The binder covered a largely helical surface of a DUF2017 family protein from Gryllotalpicola, where nonpolar patches lay among charged side chains, next to an acidic loop.

Target sequence: MARIKTTRDGRVSAEFDTVERDMLAQLTNELIDLLTQTDAGPDVAADPSLPRDPALERLLPDAYRDDAESAAEFRRFTEDDLVALKTGNALALARAAAASGAIVLEESEVLPWLRTITDLRLALATRLGIETDDDEGSDAPELASAKAAYWWLGELQERLIRAL

Starting antibody Fv: VH: QVQLVQSGAEVKKPGASVKVSCKASGYTFTRNVMHWVRQAPGQGLEWMGYIDPEDGETKYNEKFRGKATMTSDTSASTAYMELSSLRSDDTAVYYCARGAFGRGDFDYWGQGTTVTVSS VL: DIVMTQSPSTLSASVGDRVTITCKASQDKVVLLAWYQQKPGKAPKLLISDLSILQSGVPSRFSGSGSGTEFTLTISSLQPDDFATYFCQQIRRLIYTFGQGTKLEIK

Co-folded model of the target and the binder:
């Protein structure tokens, strides 16, 4: 279980074990691949009007959903900036999680972690069929690790927020 | 489905006390923090504090420290908020609201309990 | 410690309009920001968590953004059901602070 504390000077101390660091590294890499569409087929990546991974719909909401033409134009103007922002936040968590021992952060340095945990939970929830925090999600055996990660990230999120 | 059902409206005289209940159903009561929010007539929302049913921990907005007392009964899945030494400016609607796991924003709300304090 | 100031206090708009409601923090220390909708006589309803994450069942015409001290709620094409009062909420050090509200009225 991750150790999250508020230091005497108001900073946040975080320490992860090896299993937790490996999981965070894997999850953040998968999120970045999803956001940059690295695993998408060439046709999907090239054409914004084609259906895409349902997780992306939740991460990158389309303000003009009922008007496909307007939605595509809106996505072009704002989505690249949002992808860059989310990717940068995910990289911050990935780099910090790679460190051994305790990591001491300023309050502002925790915000990218919180944003990424939210994004990770949203992506996992989509895979698990979780729409509200009270859904249990899929019981499929192949999704057991994703389900465990979803709940662990919720615990981590709560601890980080309490430390701030 | 998650539901928060509050006790009915109350009319009280100044100096009295009132205890509002919030019965939760559709989820594990101890998994989420329960918040209380005040809305005076024609006014915005004011956070009053929370109780964590898991261990009984409370935190109060300083404005309501000594005025409000928050408790819970886990066997009844019910949170309570008691207001003491009522004054006319305590007239308001009082909501319970559940903190979302992880994030802590308020994903479900009770219907509200109107407390009227008049001479 | 942190005061959340919404603008405008009242907004008149027509169905189909794009509207933006702003919430400004007194300090650059906001950790989490949420948006709520409240209709007369009803409890508030959570619309957006963590700046930009739409809650289940919230129409995609709602969006949130912002950073630092300035945060926005946008409705891309206003519908009759959207006339309500909107509140932002921030969380810091287990203290929860609401903005004073923005009433969205039909023009």

Numbering runs sequentially along each chain rather than by an antibody scheme. Binder residues are always labelled heavy or light, and all others belong to the target. The structures and binding effects are computed estimates that still await experimental confirmation.

At the start, the heavy chain spanned the helical stretch from Trp151 to Arg162 and reached Asp133 and Asp134 in the loop. The light chain covered Glu107, Leu111 and Arg115, along with the target's C-terminal end. Each trial mutated the parent, meaning the best design up to that point.

## Trial 1: light L94M

Think of light L94M as a predicted upgrade to binding. The leucine in CDR-L3 lay against Arg162, and so did the methionine. Its longer, more flexible side chain may have fitted the arginine's aliphatic stem better, though the contacts showed no clear difference. The mutation was carried forward.

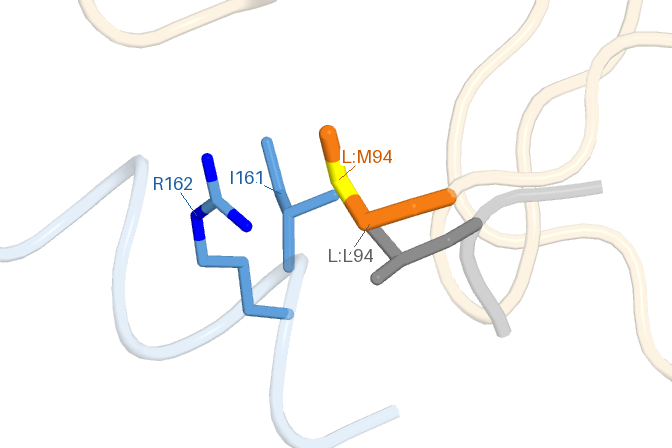
Light L94M beside Ile161 and Arg162, with the old side chain gray, the new one orange and the target residues blue. Each close-up shows one of several predicted models, with close polar atoms joined by dashes; the text goes by what most predictions agree on, which may be fewer bonds.

## Trial 2: light L32I

Light L32I was evaluated and was predicted to bind about as strongly as the parent. Both isomers rested on Ile161 from CDR-L1, so this hydrophobic contact apparently tolerated a change in branching. Light Ser60 gained a hydrogen bond to Arg65 without evident benefit, and the parent stayed.

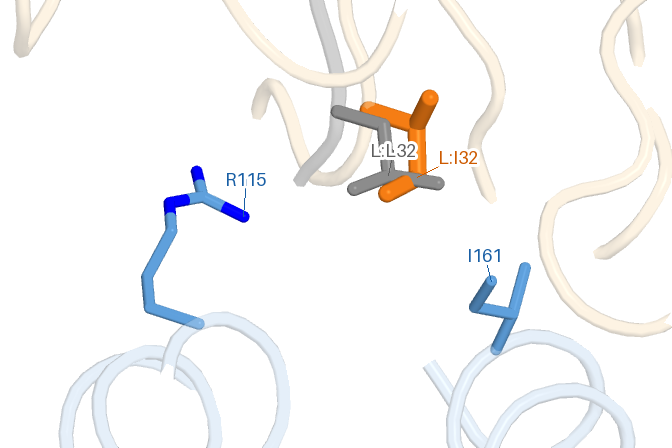
Light L32I near Arg115 and Ile161.

## Trial 3: light I91S and R92Y

The variant with light I91S and R92Y probably bound far less strongly, according to the prediction. In the parent's CDR-L3, light Ile91 only grazed Ile161, while light Arg92 formed a salt bridge with Glu107. The variant could not be placed reliably on the target. Losing the charge pair was a plausible cause, but the serine may also have unsettled the loop.

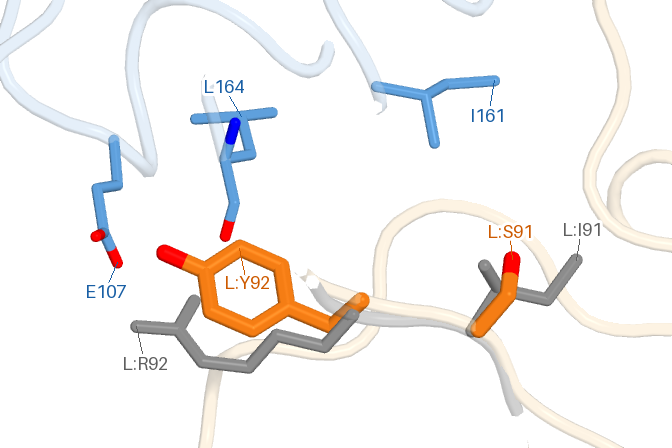
Light I91S and R92Y, overlaid on the parent's pose, near Glu107, Ile161 and Leu164.

## Trial 4: heavy F101G and light L51V

Heavy F101G with light L51V amounted to a large predicted downgrade. Heavy Phe101, in CDR-H3, had laid its ring across Trp151, Gly154 and Glu155 while its backbone hydrogen-bonded to Arg121 and Asp133. Light Leu51, in CDR-L2, had leaned on Arg115. Both mutations removed nonpolar surface, and no dependable complex emerged to show which mattered more.

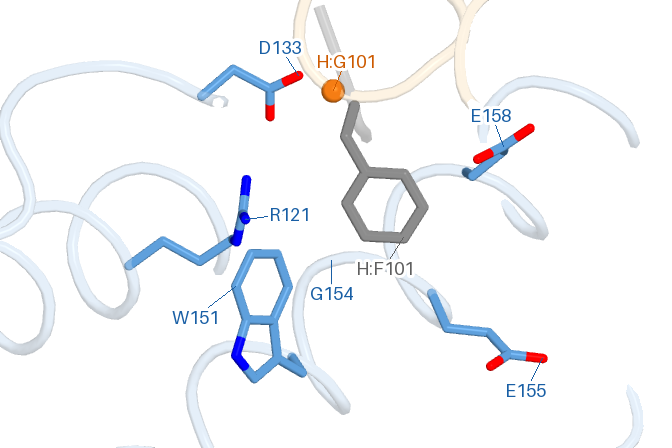
Heavy F101G among Arg121, Asp133, Trp151, Gly154 and Glu155.

## Trial 5: heavy F101S and light R93F

On evaluation, heavy F101S with light R93F gave far weaker predicted binding than the parent. Light Arg93 in CDR-L3 had paired with Glu107 and held the terminal Leu164 through packing and hydrogen bonds. Phenylalanine could not supply that charge, and the heavy chain lost its ring at the same time. The variant's position on the target was uncertain.

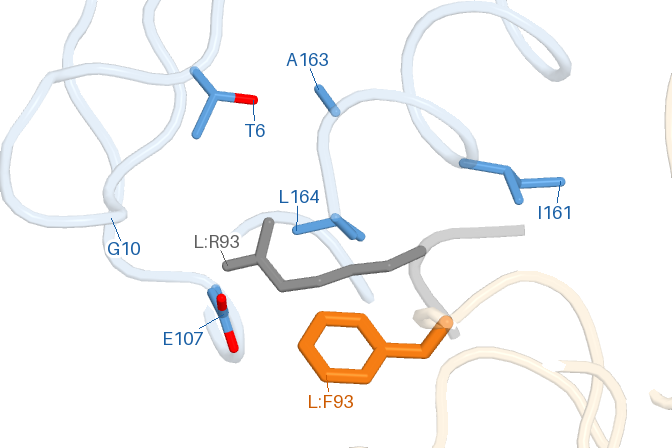
Light R93F, overlaid on the parent's pose, near Glu107, Ala163 and Leu164.

## Trial 6: heavy R31S and F101I

The heavy R31S and F101I variant was expected to bind much less strongly. The isoleucine kept the backbone hydrogen bonds but settled against Asp133 instead of Trp151, Gly154 and Glu155, suggesting that a branched side chain was a poor substitute for a flat ring. In CDR-H1, heavy Arg31 had only brushed Asp133 and Trp151 in this parent, and serine made no lasting contact. Light Arg93 also lost its backbone-to-backbone bond with Leu164.

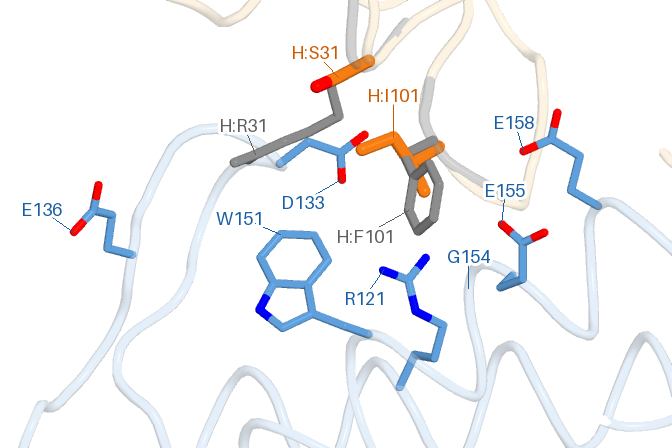
Heavy R31S and F101I near Asp133, Glu136, Trp151 and Gly154.

## Trial 7: heavy R98K and F101Y

Think of heavy R98K with F101Y as a downgrade to modelled binding. The tyrosine stayed on Trp151 and Gly154 and added hydrogen bonds to the backbone of Trp151 and Glu155. The lysine, despite its charge, scarcely reached Asp134, with which heavy Arg98 had formed a salt bridge. Heavy Val2 also left Asp134, and light Asp50 left Thr118. These losses may have outweighed the gains, which included heavy Arg31 against Trp151.

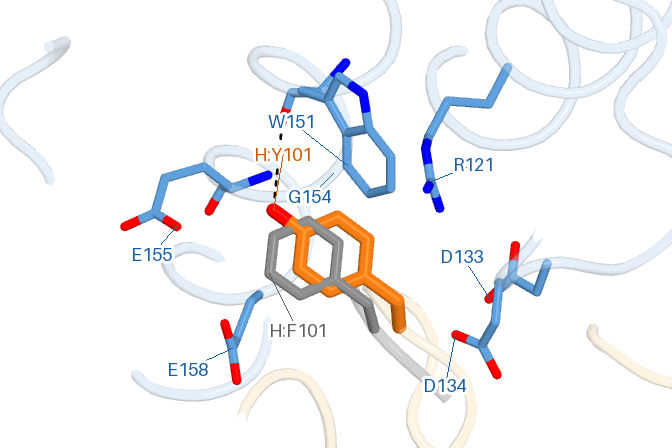
Heavy F101Y with Arg121, Asp133, Asp134, Trp151 and Glu155.

## Trial 8: heavy R98M and light K29L

Heavy R98M and light K29L were evaluated together, and computed binding fell far below the parent's. Methionine could not preserve the salt bridge from CDR-H3 to Asp134, and leucine removed a CDR-L1 lysine at the fringe of Glu107. No trustworthy pose resulted. Both mutations took positive charge away from acidic surface, so either could have contributed.

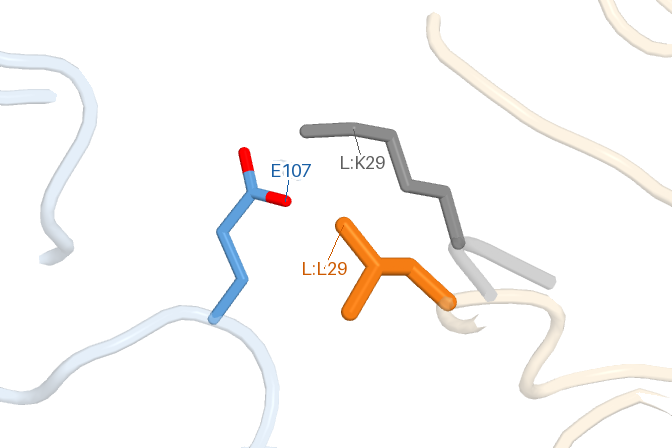
Light K29L, overlaid on the parent's pose, beside Glu107.

## Trial 9: heavy F101S

The heavy F101S variant probably bound far less strongly, by the computed estimate. This mutation alone was enough to leave the Fv without a well-defined pose. A glycine in a helix leaves room for a ring to lie close, and serine was presumably too small and polar to cover Gly154 and neighbouring Trp151.

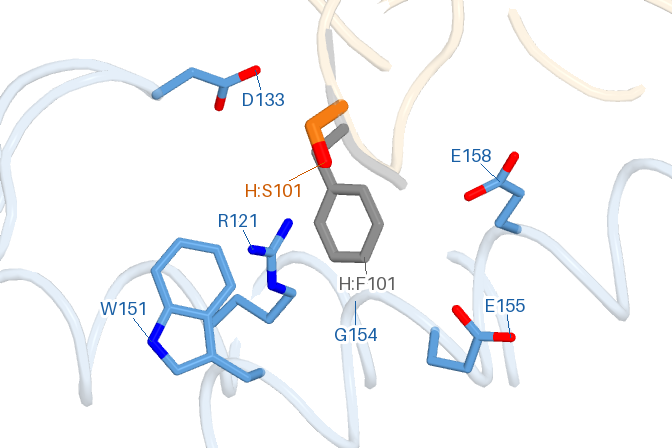
Heavy F101S with Trp151, Gly154, Glu155 and Glu158.

## Trial 10: heavy F101Y and light R93M

Heavy F101Y with light R93M came out as a severe predicted downgrade. Tyrosine retained a ring for the Trp151 patch, but methionine could not form the salt bridge to Glu107, and the complex could not be modelled with confidence. Since the tyrosine had allowed a pose in trial 7, the loss of light Arg93 likely contributed, perhaps only in combination.

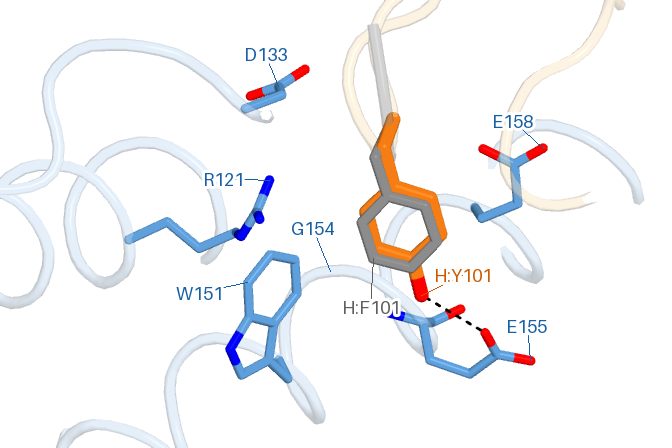
Heavy F101Y near Arg121, Trp151, Gly154 and Glu155.

## Trial 11: heavy R103H and light S52A

When heavy R103H and light S52A were evaluated, predicted binding was much weaker than the parent's. Heavy Arg103 in CDR-H3 had made a backbone hydrogen bond to Gln157, whereas histidine merely skimmed Gln157 and Ile161. The CDR-L2 position was peripheral as either serine or alanine. A shifted heavy loop or less positive charge near the acidic surface could explain the drop, but neither mutation was tried alone.

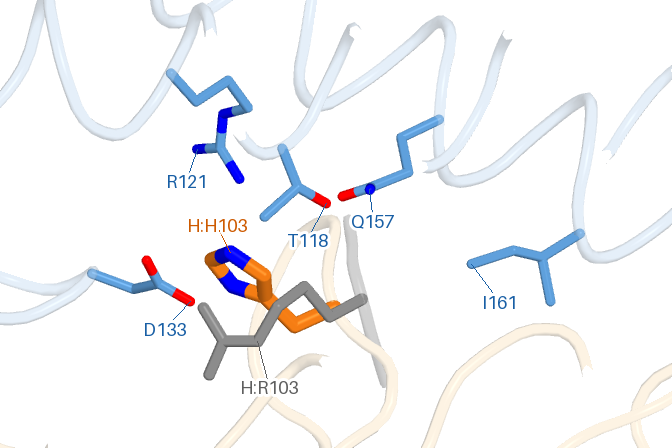
Heavy R103H near Asp133, Gln157 and Ile161.

## Trial 12: heavy G102H

The heavy G102H variant was expected to bind about as strongly as the parent. Where the CDR-H3 glycine had made only glancing contacts, histidine pressed on Gly154 and hydrogen-bonded to its backbone and to Glu158. However, heavy Asp52 and heavy Glu57 lost their salt bridges to Arg162, and heavy Val2 left Asp134. Gains and losses seemed to cancel, and the mutation was not kept.

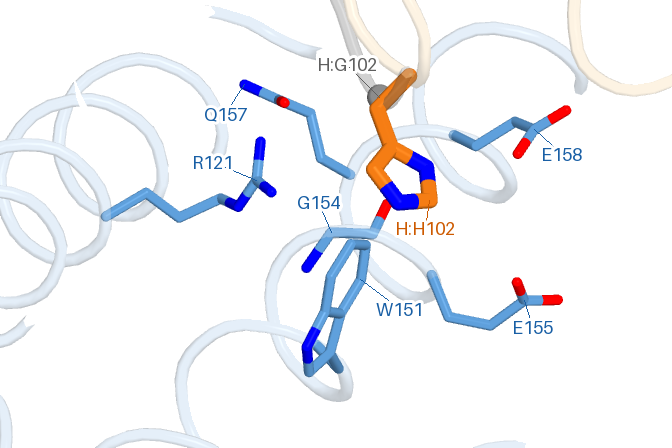
Heavy G102H beside Gly154, Gln157 and Glu158.

## Trial 13: heavy A100G and light V30P

Think of heavy A100G with light V30P as a computed upgrade to binding. In CDR-L1, proline nestled against Glu107 and Leu111, where valine had hardly reached Leu111. The pose shifted, moving the slight contact at heavy position 100 from Asp133 to Glu158. CDR-H3 gave up backbone hydrogen bonds to Arg121, Asp133 and Gln157, but engaged Glu158 through heavy Phe101 and the backbone of heavy Gly102, while heavy Arg31 met Trp151.

Glycine may have let one loop relax as proline stiffened the other, although their effects could not be separated. Both joined light L94M in the new parent.

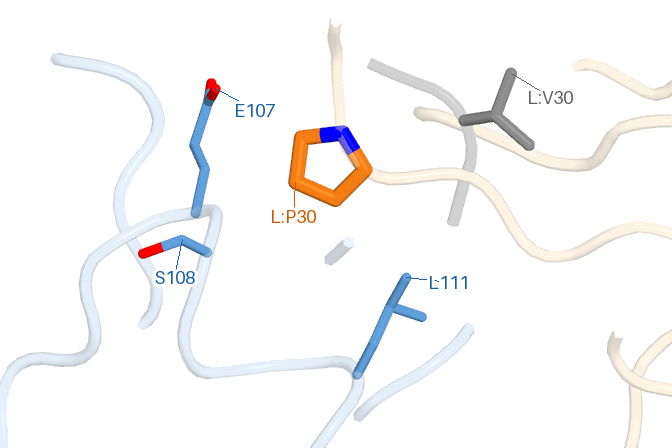
Light V30P near Glu107, Ser108 and Leu111, with the old binder overlaid on the new pose.

## Trial 14: heavy D52N and F101L

Heavy D52N and F101L, evaluated as a pair, gave far weaker predicted binding than the parent. Asparagine neutralized a CDR-H2 partner of Arg162, and leucine replaced the ring that now lay on Trp151, Gly154 and Glu158. No reliable pose was found, and either loss could have been responsible.

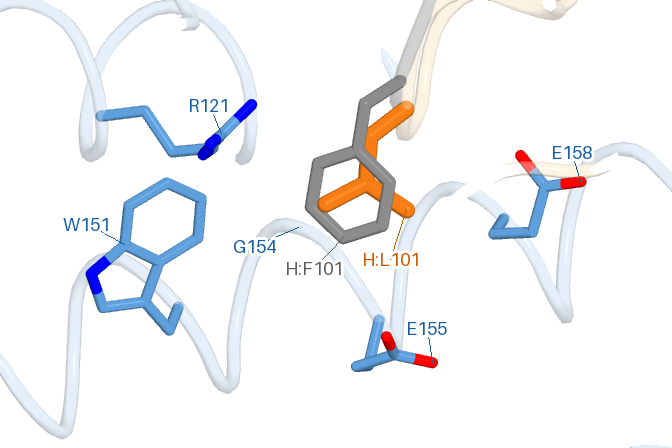
Heavy F101L with Trp151, Gly154 and Glu158.

## Trial 15: light L51S and I53G

The light L51S and I53G variant probably bound more strongly, as modelled. Light position 51 stayed at the edge of Arg115, and light position 53 had no persistent contact before or after, so the local contacts did not explain the gain. Heavy Phe101 added packing against Glu155, hinting that a trimmer CDR-L2 let the Fv settle differently. Both mutations were carried forward.

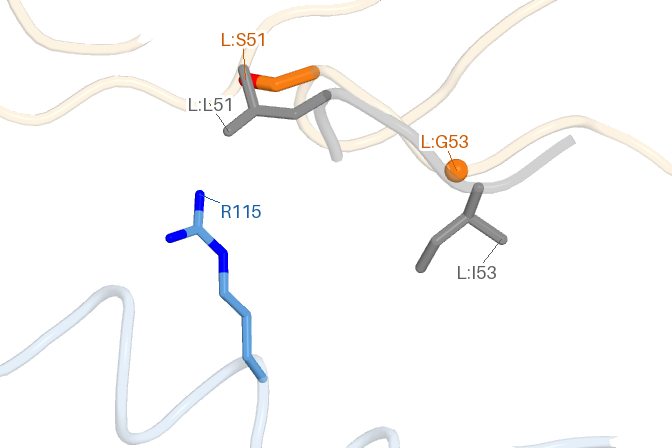
Light L51S and I53G near Arg115.

## Trial 16: heavy Y50H and light R93G

Heavy Y50H with light R93G was a predicted downgrade. Glycine exchanged the arginine's hold on Glu107 and Leu164 for a backbone hydrogen bond with Ile161. In CDR-H2, histidine lost the tyrosine's faint contact with Arg162. Heavy Glu57 also parted from Arg162, and light Leu32 from Leu164, which suggested a looser grip on the target's C-terminal end.

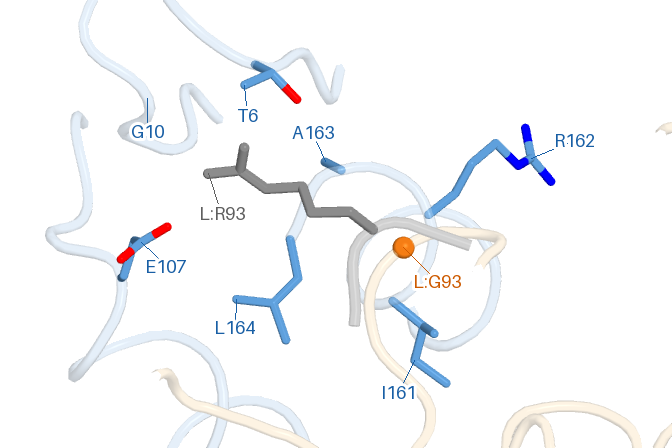
Light R93G near Glu107, Ile161, Arg162 and Leu164.

## Trial 17: light R92M and M94W

Light R92M and M94W were evaluated, and this binder was predicted to bind far more weakly than the parent. The new methionine lay against Leu164 in place of the salt bridge to Glu107, while tryptophan stayed on Arg162 and hydrogen-bonded to its backbone. Light Lys29 and light Pro30 both lost Glu107, and light Leu32 lost Leu164. The new contacts apparently could not make up for the disruption around Glu107.

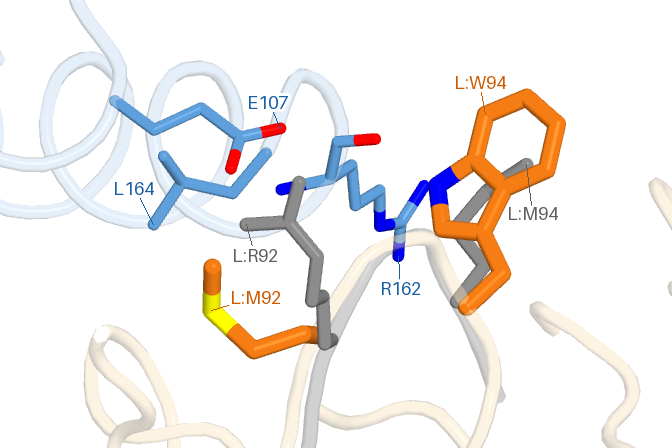
Light R92M and M94W with Glu107, Arg162 and Leu164.

## The final design

The best design came from trial 15 and carried heavy A100G with light V30P, L51S, I53G and L94M. It was predicted to bind far better than the starting Fv, and its interface was modelled with confidence.

Final sequence: VH: QVQLVQSGAEVKKPGASVKVSCKASGYTFTRNVMHWVRQAPGQGLEWMGYIDPEDGETKYNEKFRGKATMTSDTSASTAYMELSSLRSDDTAVYYCARGGFGRGDFDYWGQGTTVTVSS VL: DIVMTQSPSTLSASVGDRVTITCKASQDKPVLLAWYQQKPGKAPKLLISDSSGLQSGVPSRFSGSGSGTEFTLTISSLQPDDFATYFCQQIRRMIYTFGQGTKLEIK

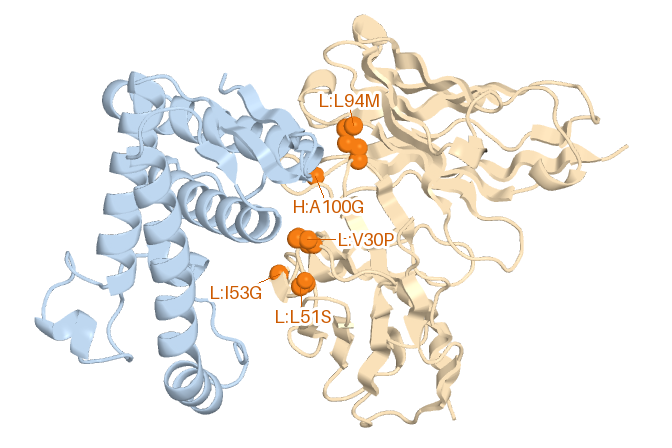
The final complex, with the target pale blue, the binder pale orange and the side chains that differ from the start as orange spheres.

## What the target wants

The predictions favored phenylalanine at heavy 101, spread over Trp151, Gly154, Glu155 and Glu158. Every variant that replaced it fared worse, although only serine was tested alone. They also favored nonpolar packing from the light chain: light Pro30 on Leu111, leucine or isoleucine at light 32 on Ile161, and light Met94 along Arg162.

Around that packing, the preferred design matched charges. Light Lys29, light Arg92 and light Arg93 gathered at Glu107, while heavy Arg31, heavy Arg98 and heavy Arg103 met Glu136, Asp134 and Asp133, respectively. Heavy Asp52 and heavy Glu57 paired with Arg162, and light Asp50 with Arg115.

Small residues were favored, in paired mutations, at the marginal positions heavy 100, light 51 and light 53. The predictions argued against removing the central ring, replacing the arginines that faced acidic residues, or adding contacts at the expense of existing salt bridges.